# Nanobody contacts on a MoaD/ThiS family protein

This site on a MoaD/ThiS family protein from Galbibacter sp. sets exposed hydrophobic side chains beside acidic and polar ones. A nanobody has to cover the greasy surface without stranding polar groups that would otherwise bond to water. All structures and binding outcomes here come from computational prediction, and none is measured.

Target sequence: MQVLLFGVTKDITSQDALDIPESENIMDVGQLKSYLKQKYPGLGQLSSLAVAVNSAYAEEDVQIKPTDELALIPPVSGG

Starting nanobody: QVQLQESGGGLVQAGGSLRLSCAASGNSSSLWFLGWYRQAPGKEREFVAAIVLGVLTYYADSVKGRFTISRDNAKNTVYLQMNSLKPEDTAVYYCASGALRYWGQGTQVTVSS

Predicted complex (target, then binder):
Amino acid sequence: MQVLLFGVTKDITSQDALDIPESENIMDVGQLKSYLKQKYPGLGQLSSLAVAVNSAYAEEDVQIKPTDELALIPPVSGG
Amino acid sequence: QVQLQESGGGLVQAGGSLRLSCAASGNSSSLWFLGWYRQAPGKEREFVAAIVLGVLTYYADSVKGRFTISRDNAKNTVYLQMNSLKPEDTAVYYCASGALRYWGQGTQVTVSS
């Protein structure tokens, strides 16, 4: 599954998008955030880190499918 | 599924301006992200600008202050206003949506010195 990055999340990861192997078994937004913060500790240092799923901000219990469109939304606008 | 078509590219002198358009059609659920990317010969594709969730705008550092992204939701069209163009802005410009799943064919922008 692919996750788009913007603003400071691009700076922290040095990437425009992340490919997450299906073998990681990420099934909801909370699991996604935990995985990403473990792999990129700088994301855990942000005052907030929201996830957009298919055009909407998503709570941590929202389930994720491989066909979903995902993005990390940092706390401030920037590029 | 989404179809994207770029237009507005061309040849322009350094310091000049161009306005690119990206007309989008298809499933509106994939249009919450619309972005511009560019690729110069022999280089990797790079991010230029995006409008996300209808209101959030992001720009690459190399274009901040010179490029402006905007969207006309009634027409499902995204614009990239490019001012103060430099030779290093020369590239094929691509429009993307659907979390980079859908891409246009690209429009060539050439900036002469």
């Amino acid at each position: 599954m692919q996750v788009l990055l913007f603003g400071v999340t691009k700076d922290i990861t040095s990437q425009d998008a992340l490919d997450i192997p299906e073998s990681e078994n990420i099934m909801d937004v909370g699991q996604l955030k935990s995985y990403l913060k473990q792999k990129y500790p700088g994301l855990g240092q942000l005052s907030s880190l929201a996830v957009a799923v298919n055009s909407a901000y998503a709570e941590e219990d929202v389930q994720i499918k491989p066909t979903d469109e995902l993005a990390l939304i940092p706390p401030v606008s920037g590029g | 599924q989404v179809q994207l078509q770029e237009s507005g590219g061309g040849l322009v002198q350094a310091g000049g301006s161009l306005r690119l358009s990206c007309a989008a059609s298809g499933n509106s659920s994939s249009l919450w992200f619309l972005g511009w990317y560019r690729q110069a010969p022999g280089k990797e594709r790079e991010f230029v600008a995006a409008i996300v969730l209808g209101v959030l705008t992001y720009y690459a550092d190399s274009v901040k202050g010179r490029f402006t992204i905007s969207r006309d939701n009634a027409k499902n069209t995204v614009y990239l206003q490019m001012n103060s163009l430099k030779p290093e802005d020369t590239a094929v410009y691509y429009c993307a949506s659907g979390a980079l799943r859908y891409w246009g064919q690209g429009t060539q922008v050439t900036v002469s010195s």

Numbering is sequential along each chain, with no antibody scheme applied. Every substitution is in the binder, and each mutant is compared with the working design, the best so far.

## The CDR2 edge and the CDR1 polar contact

Consider T57->D, at a CDR2 position that only grazes target S77 and G78. Predicted affinity is neither raised nor lowered, and the working design stands. D57 finds no lasting partner, so its charge probably stays in water.

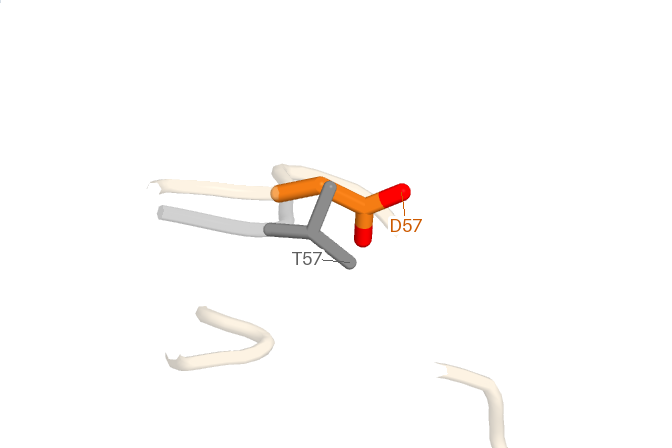
T57->D, with no target residue near enough to draw; close-ups show old side chains in gray, new ones in orange and target residues in blue. In every panel, a dashed line is a polar contact in that particular model; the text follows the consensus of the predictions, so the two can differ.

S30 in CDR1 hydrogen-bonds to target E69. With S30->H, the binder is expected to bind more tightly, and this becomes the working design. Histidine keeps the bond and also lays its ring against E69, which plausibly explains the gain. Binder A50 now meets target F6 too.

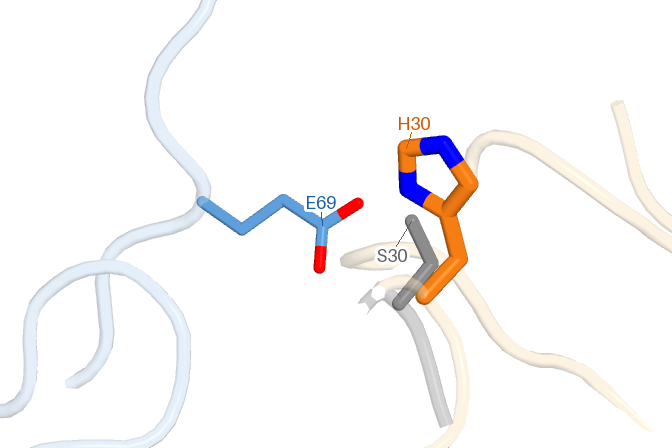
S30->H beside target E69.

## Around target L4 and F6

L100->P replaces a CDR3 leucine resting on target L4. Predicted affinity is severely compromised, and the mutant is dropped. No reliable complex emerges to show why, though proline both shortens the side chain and constrains the backbone.

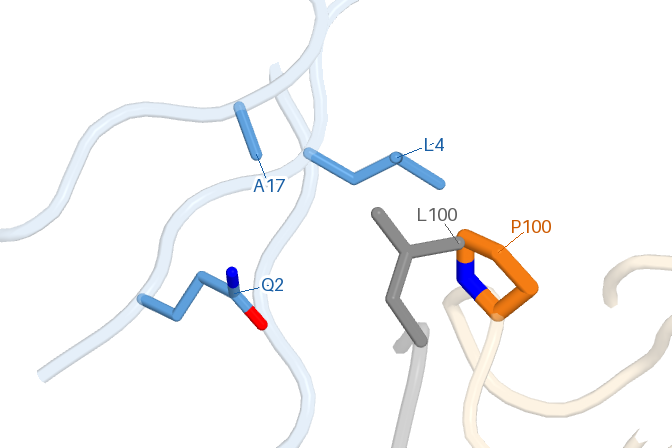
L100->P with target Q2, L4 and A17.

V52->A/Y58->K/G98->D changes two CDR2 residues touching target F6, of which Y58 also reaches G7 and P74, and a CDR3 glycine that skims target E69. Placed in the working design, the set shifts predicted binding very unfavorably and is discarded. The binder has no dependable placement. Lost hydrophobic cover or a new acid near E69 could be responsible.

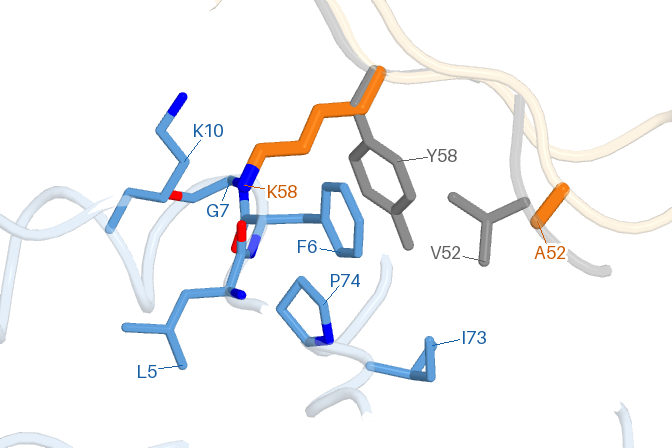
Y58->K and V52->A laid onto the earlier pose, with target L5, F6, G7, K10, I73 and P74.

F33 in CDR1 lies against target L4 and F6. For this binder, F33->I is predicted to help binding, and it is kept. Isoleucine touches the same pair, so its smaller, branched shape may simply fit better. Binder R101 gives up its salt bridge to target E69 and gains a hydrogen bond to the backbone of target P66.

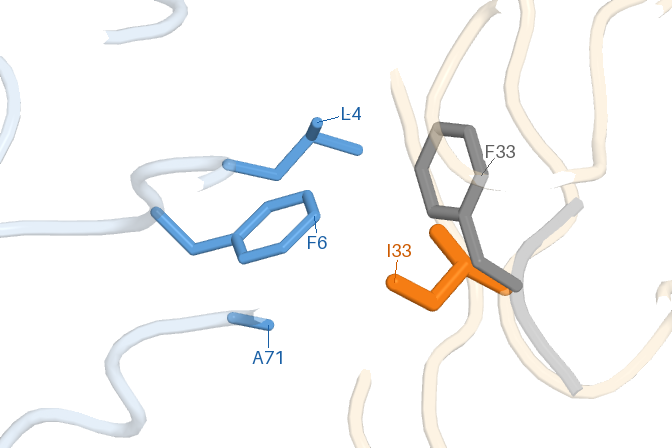
F33->I with target L4, F6 and A71.

L100->P again removes the leucine on target L4, now with I33 present. Adding it should make binding essentially no different, so L100 stays. P100 meets target Q2, while binder R101 moves onto L4 and the backbone of binder A99 bonds to target E69. Only position 33 differs from the earlier proline mutant, so tolerance of proline appears to depend on that residue.

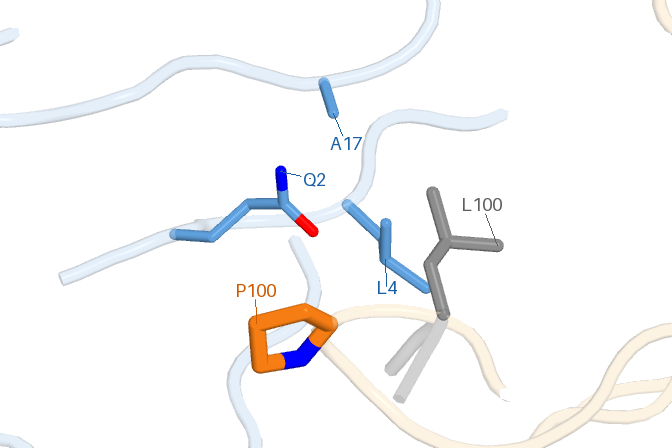
L100->P in the I33 background, with target Q2, L4 and A17.

## CDR2 and CDR3 across the strands

Consider A50->S/L53->V/T57->S, all in CDR2, where the old residues touch target F6, S55 and, faintly, G79, respectively. Predicted affinity is sharply lowered, and the set is left behind. Without a trustworthy complex, a hydroxyl beside F6 and a shorter reach at 53 remain untested explanations.

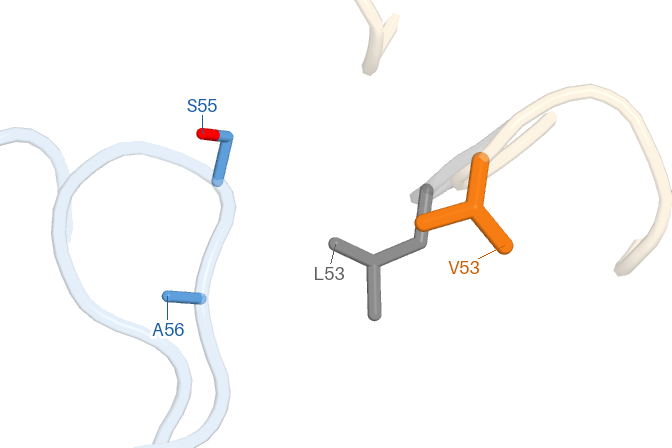
L53->V laid onto the earlier pose, with target S55 and A56.

Binder A50 contacts target F6, A99 contacts target L4 and E69, and R101 bonds to the backbone of target P66 and D68. With A50->R/A99->Y/R101->H, the binder is expected to bind far less tightly, and none is retained. No convincing arrangement is found. Replacing two alanines with bulky residues may crowd the interface.

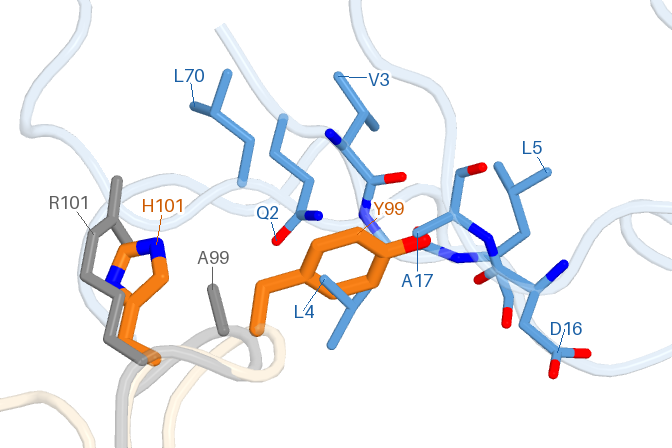
A99->Y and R101->H laid onto the earlier pose, with target Q2, V3, L4, L5, D16, A17 and L70.

A99->Y alone enlarges the alanine against target L4 and E69. Predicted affinity is compromised, so alanine stays. Tyrosine touches target Q2, L4, E69 and L70 and bonds to the backbone of Q2 and L70. However, binder R101 trades its backbone bonds for the E69 salt bridge, and binder F47 leaves target F6. Accommodating the ring may cost more than its contacts return.

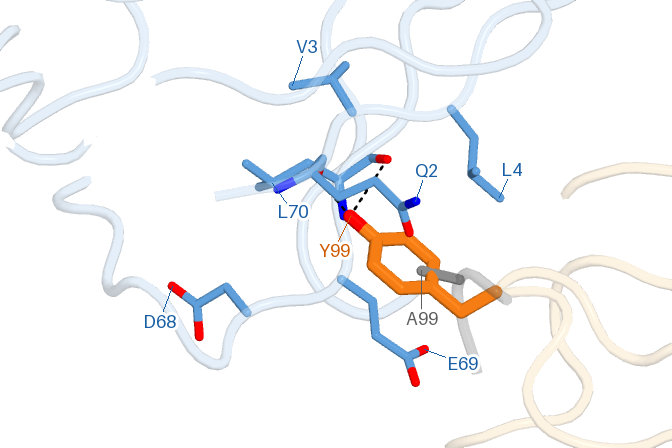
A99->Y with target Q2, V3, L4, D68, E69 and L70.

L53->M replaces the CDR2 leucine touching target S55. Placed in the working design, it leaves predicted binding about where it was and is not adopted. Methionine extends to target A56 and Y57, a gain perhaps offset as binder F47 loses target F6 and binder Y58 loses target G7.

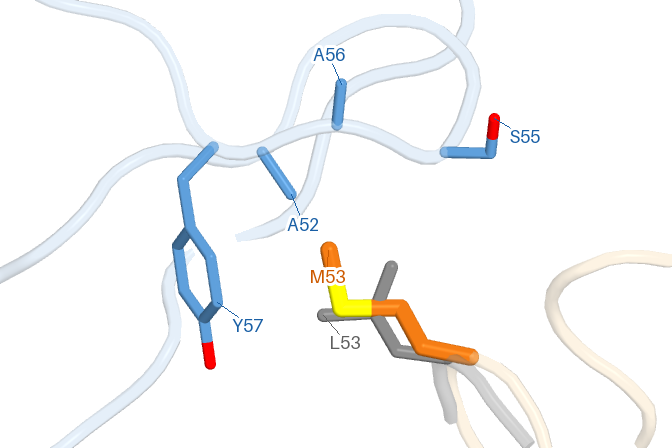
L53->M with target A52, S55, A56 and Y57.

Y58 in CDR2 spans target F6, G7, P74 and G79. For this binder, Y58->A is predicted to hinder binding severely, and tyrosine stays. The mutant settles into no clear binding mode, likely because a methyl group cannot cover the surface that the ring does.

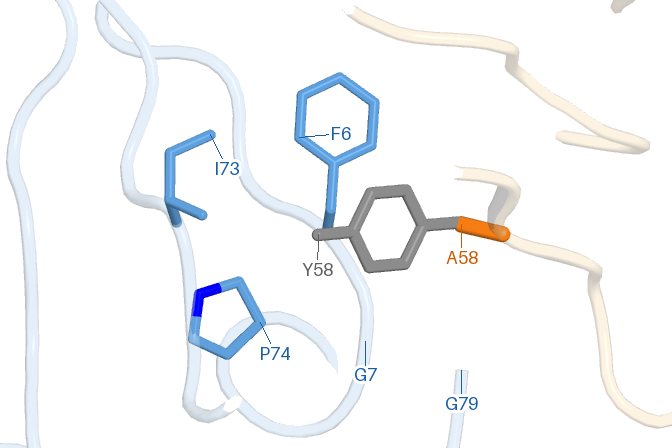
Y58->A laid onto the earlier pose, with target F6, G7, I73, P74 and G79.

## CDR1 beside target E69

H30 both bonds to and leans on target E69. Adding H30->M should make binding weaker, so histidine stays. Methionine only brushes E69, and binder A99 loses that residue too. A side chain unable to donate a hydrogen bond is probably a poor partner for this carboxylate.

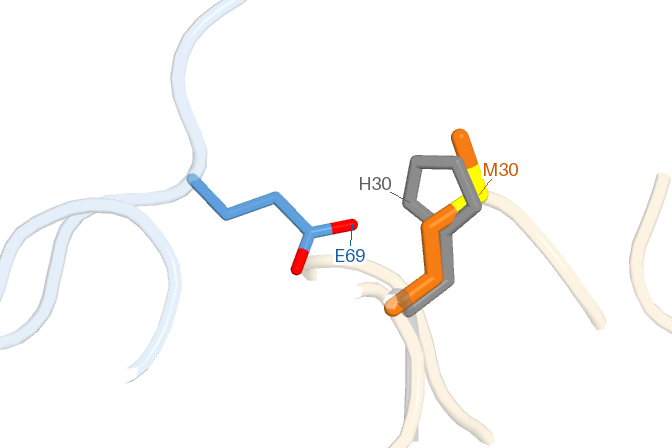
H30->M beside target E69.

Consider S28->T/H30->S/I33->F. S28 has no regular target contact, H30 engages target E69, and I33 covers target L4 and F6. Predicted affinity is greatly lowered, and the mutant is rejected. T28 stays clear of the target, S30 hardly reaches E69, and F33 touches the same pair as isoleucine. Undoing both earlier gains is the likely cause, and the return of the R101 salt bridge does not compensate.

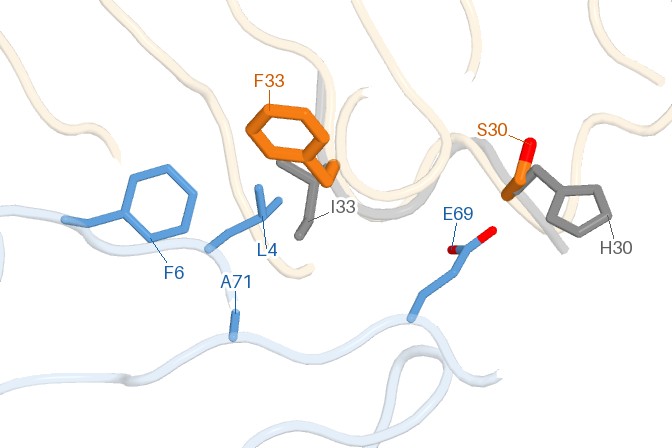
I33->F and H30->S with target L4, F6, E69 and A71.

## The hydrophobic center and its rim

L53->M/Y58->F/A99->V alters the leucine on target S55, the tyrosine over target F6, G7, P74 and G79, and the alanine on target L4 and E69. With these, the binder is expected to bind more tightly, and it becomes the working design. M53 reaches target A52, S55, Y57 and I73; F58 covers F6, P74 and V76; and V99 adds Q2. Broader nonpolar contact may outweigh the loss of the R101 backbone bonds. M53 alone was neutral, and the other two are not tested separately.

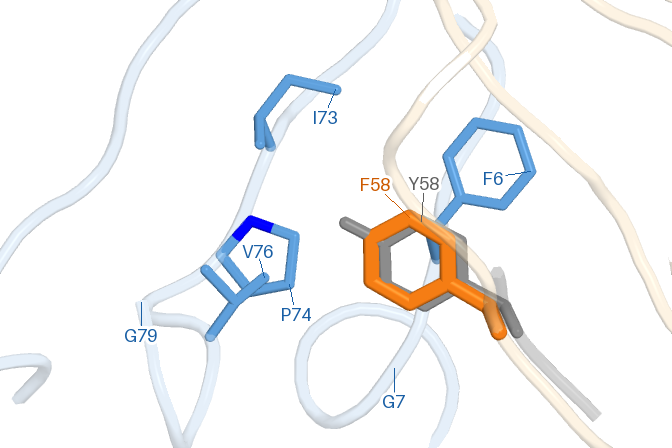
Y58->F with target F6, G7, I73, P74, V76 and G79.

W32->H/G98->N/L100->F replaces the CDR1 tryptophan that covers target A52, N54, S55, E69 and A71 and bonds to E69, along with the glycine near E69 and the leucine on target L4. Predicted affinity is badly compromised, and the set is dropped. No credible complex forms. Losing the broad indole is a plausible cause, but either CDR3 change could contribute.

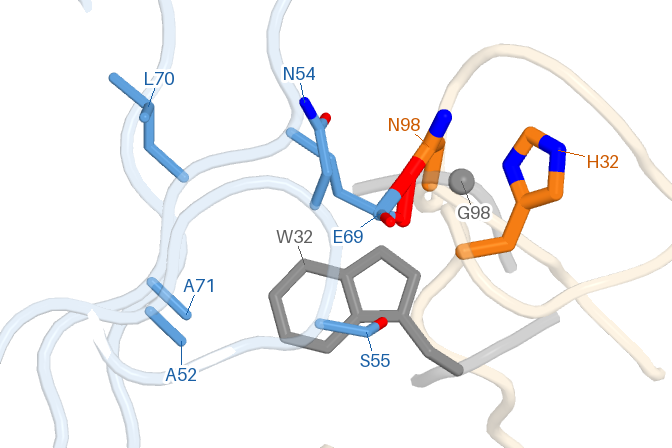
W32->H and G98->N with target A52, N54, S55, E69, L70 and A71.

I33->G removes the side chain against target L4 and F6. Placed in the working design, it shifts predicted binding very unfavorably, so isoleucine stays. The binder's position becomes uncertain. Glycine probably leaves a cavity over this hydrophobic pair and may loosen CDR1.

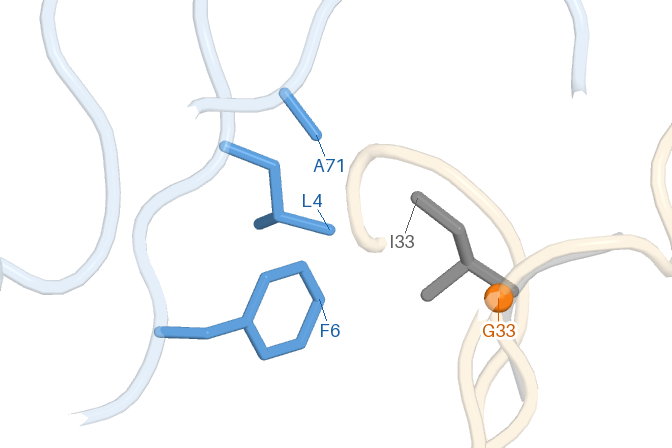
I33->G with target L4, F6 and A71.

S28->T/A50->G/L100->P changes a serine away from the target, the alanine on target F6 and the leucine on target L4. For this binder, the combination is predicted to help binding, and it is kept. T28 and G50 make no persistent contact, while P100 meets target Q2. Binder F47 regains target F6, M53 adds target A56, and the V99 backbone bonds to target E69. The loops may seat better, but no single substitution can be credited.

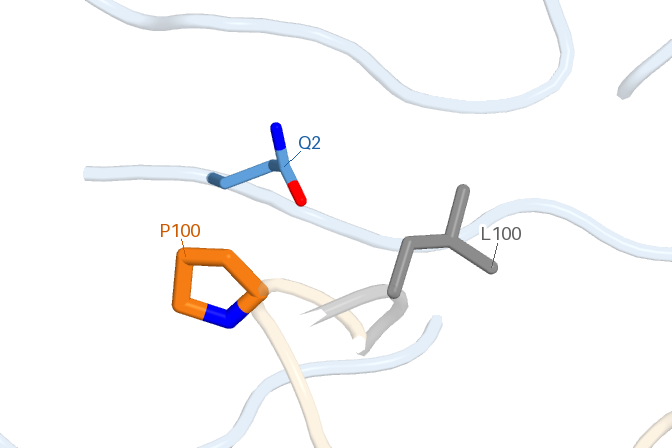
L100->P with target Q2, the old binder laid onto the new pose.

## The assembled interface

That mutant is the best overall, with a confidently modelled interface and far stronger predicted binding than the start. It carries S28->T/S30->H/F33->I/A50->G/L53->M/Y58->F/A99->V/L100->P.

Final nanobody: QVQLQESGGGLVQAGGSLRLSCAASGNTSHLWILGWYRQAPGKEREFVAGIVMGVLTFYADSVKGRFTISRDNAKNTVYLQMNSLKPEDTAVYYCASGVPRYWGQGTQVTVSS

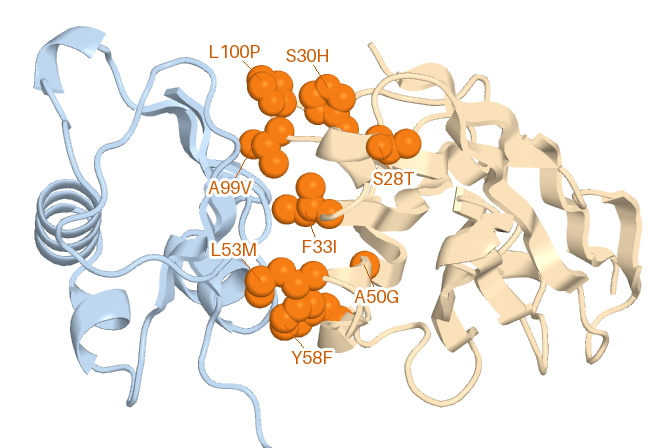
The final complex, with the target pale blue, the binder pale orange and side chains that differ from the start as orange spheres.

## What this target wants

The predictions favor well-fitted hydrophobic cover on target L4 and F6. At binder position 33, isoleucine does better than phenylalanine or glycine. Binder F47, V52 and an aromatic ring at 58 also surround F6, with F58 extending to target P74 and V76. Binder M53 covers the neighboring surface around target S55, Y57 and I73.

At target E69, the favored design offers hydrogen bonds from H30, the broad W32 ring and the V99 backbone. It does without a salt bridge from R101. Its CDR3 lays compact V99 and P100 against target Q2, with V99 and R101 on L4.

The predictions argue against stripping the side chain from 33 or 58, methionine at 30, tyrosine at 99, and proline at 100 alongside F33. Polar or charged replacements at 50 and 58 also merit caution, although they appear only in combined mutants.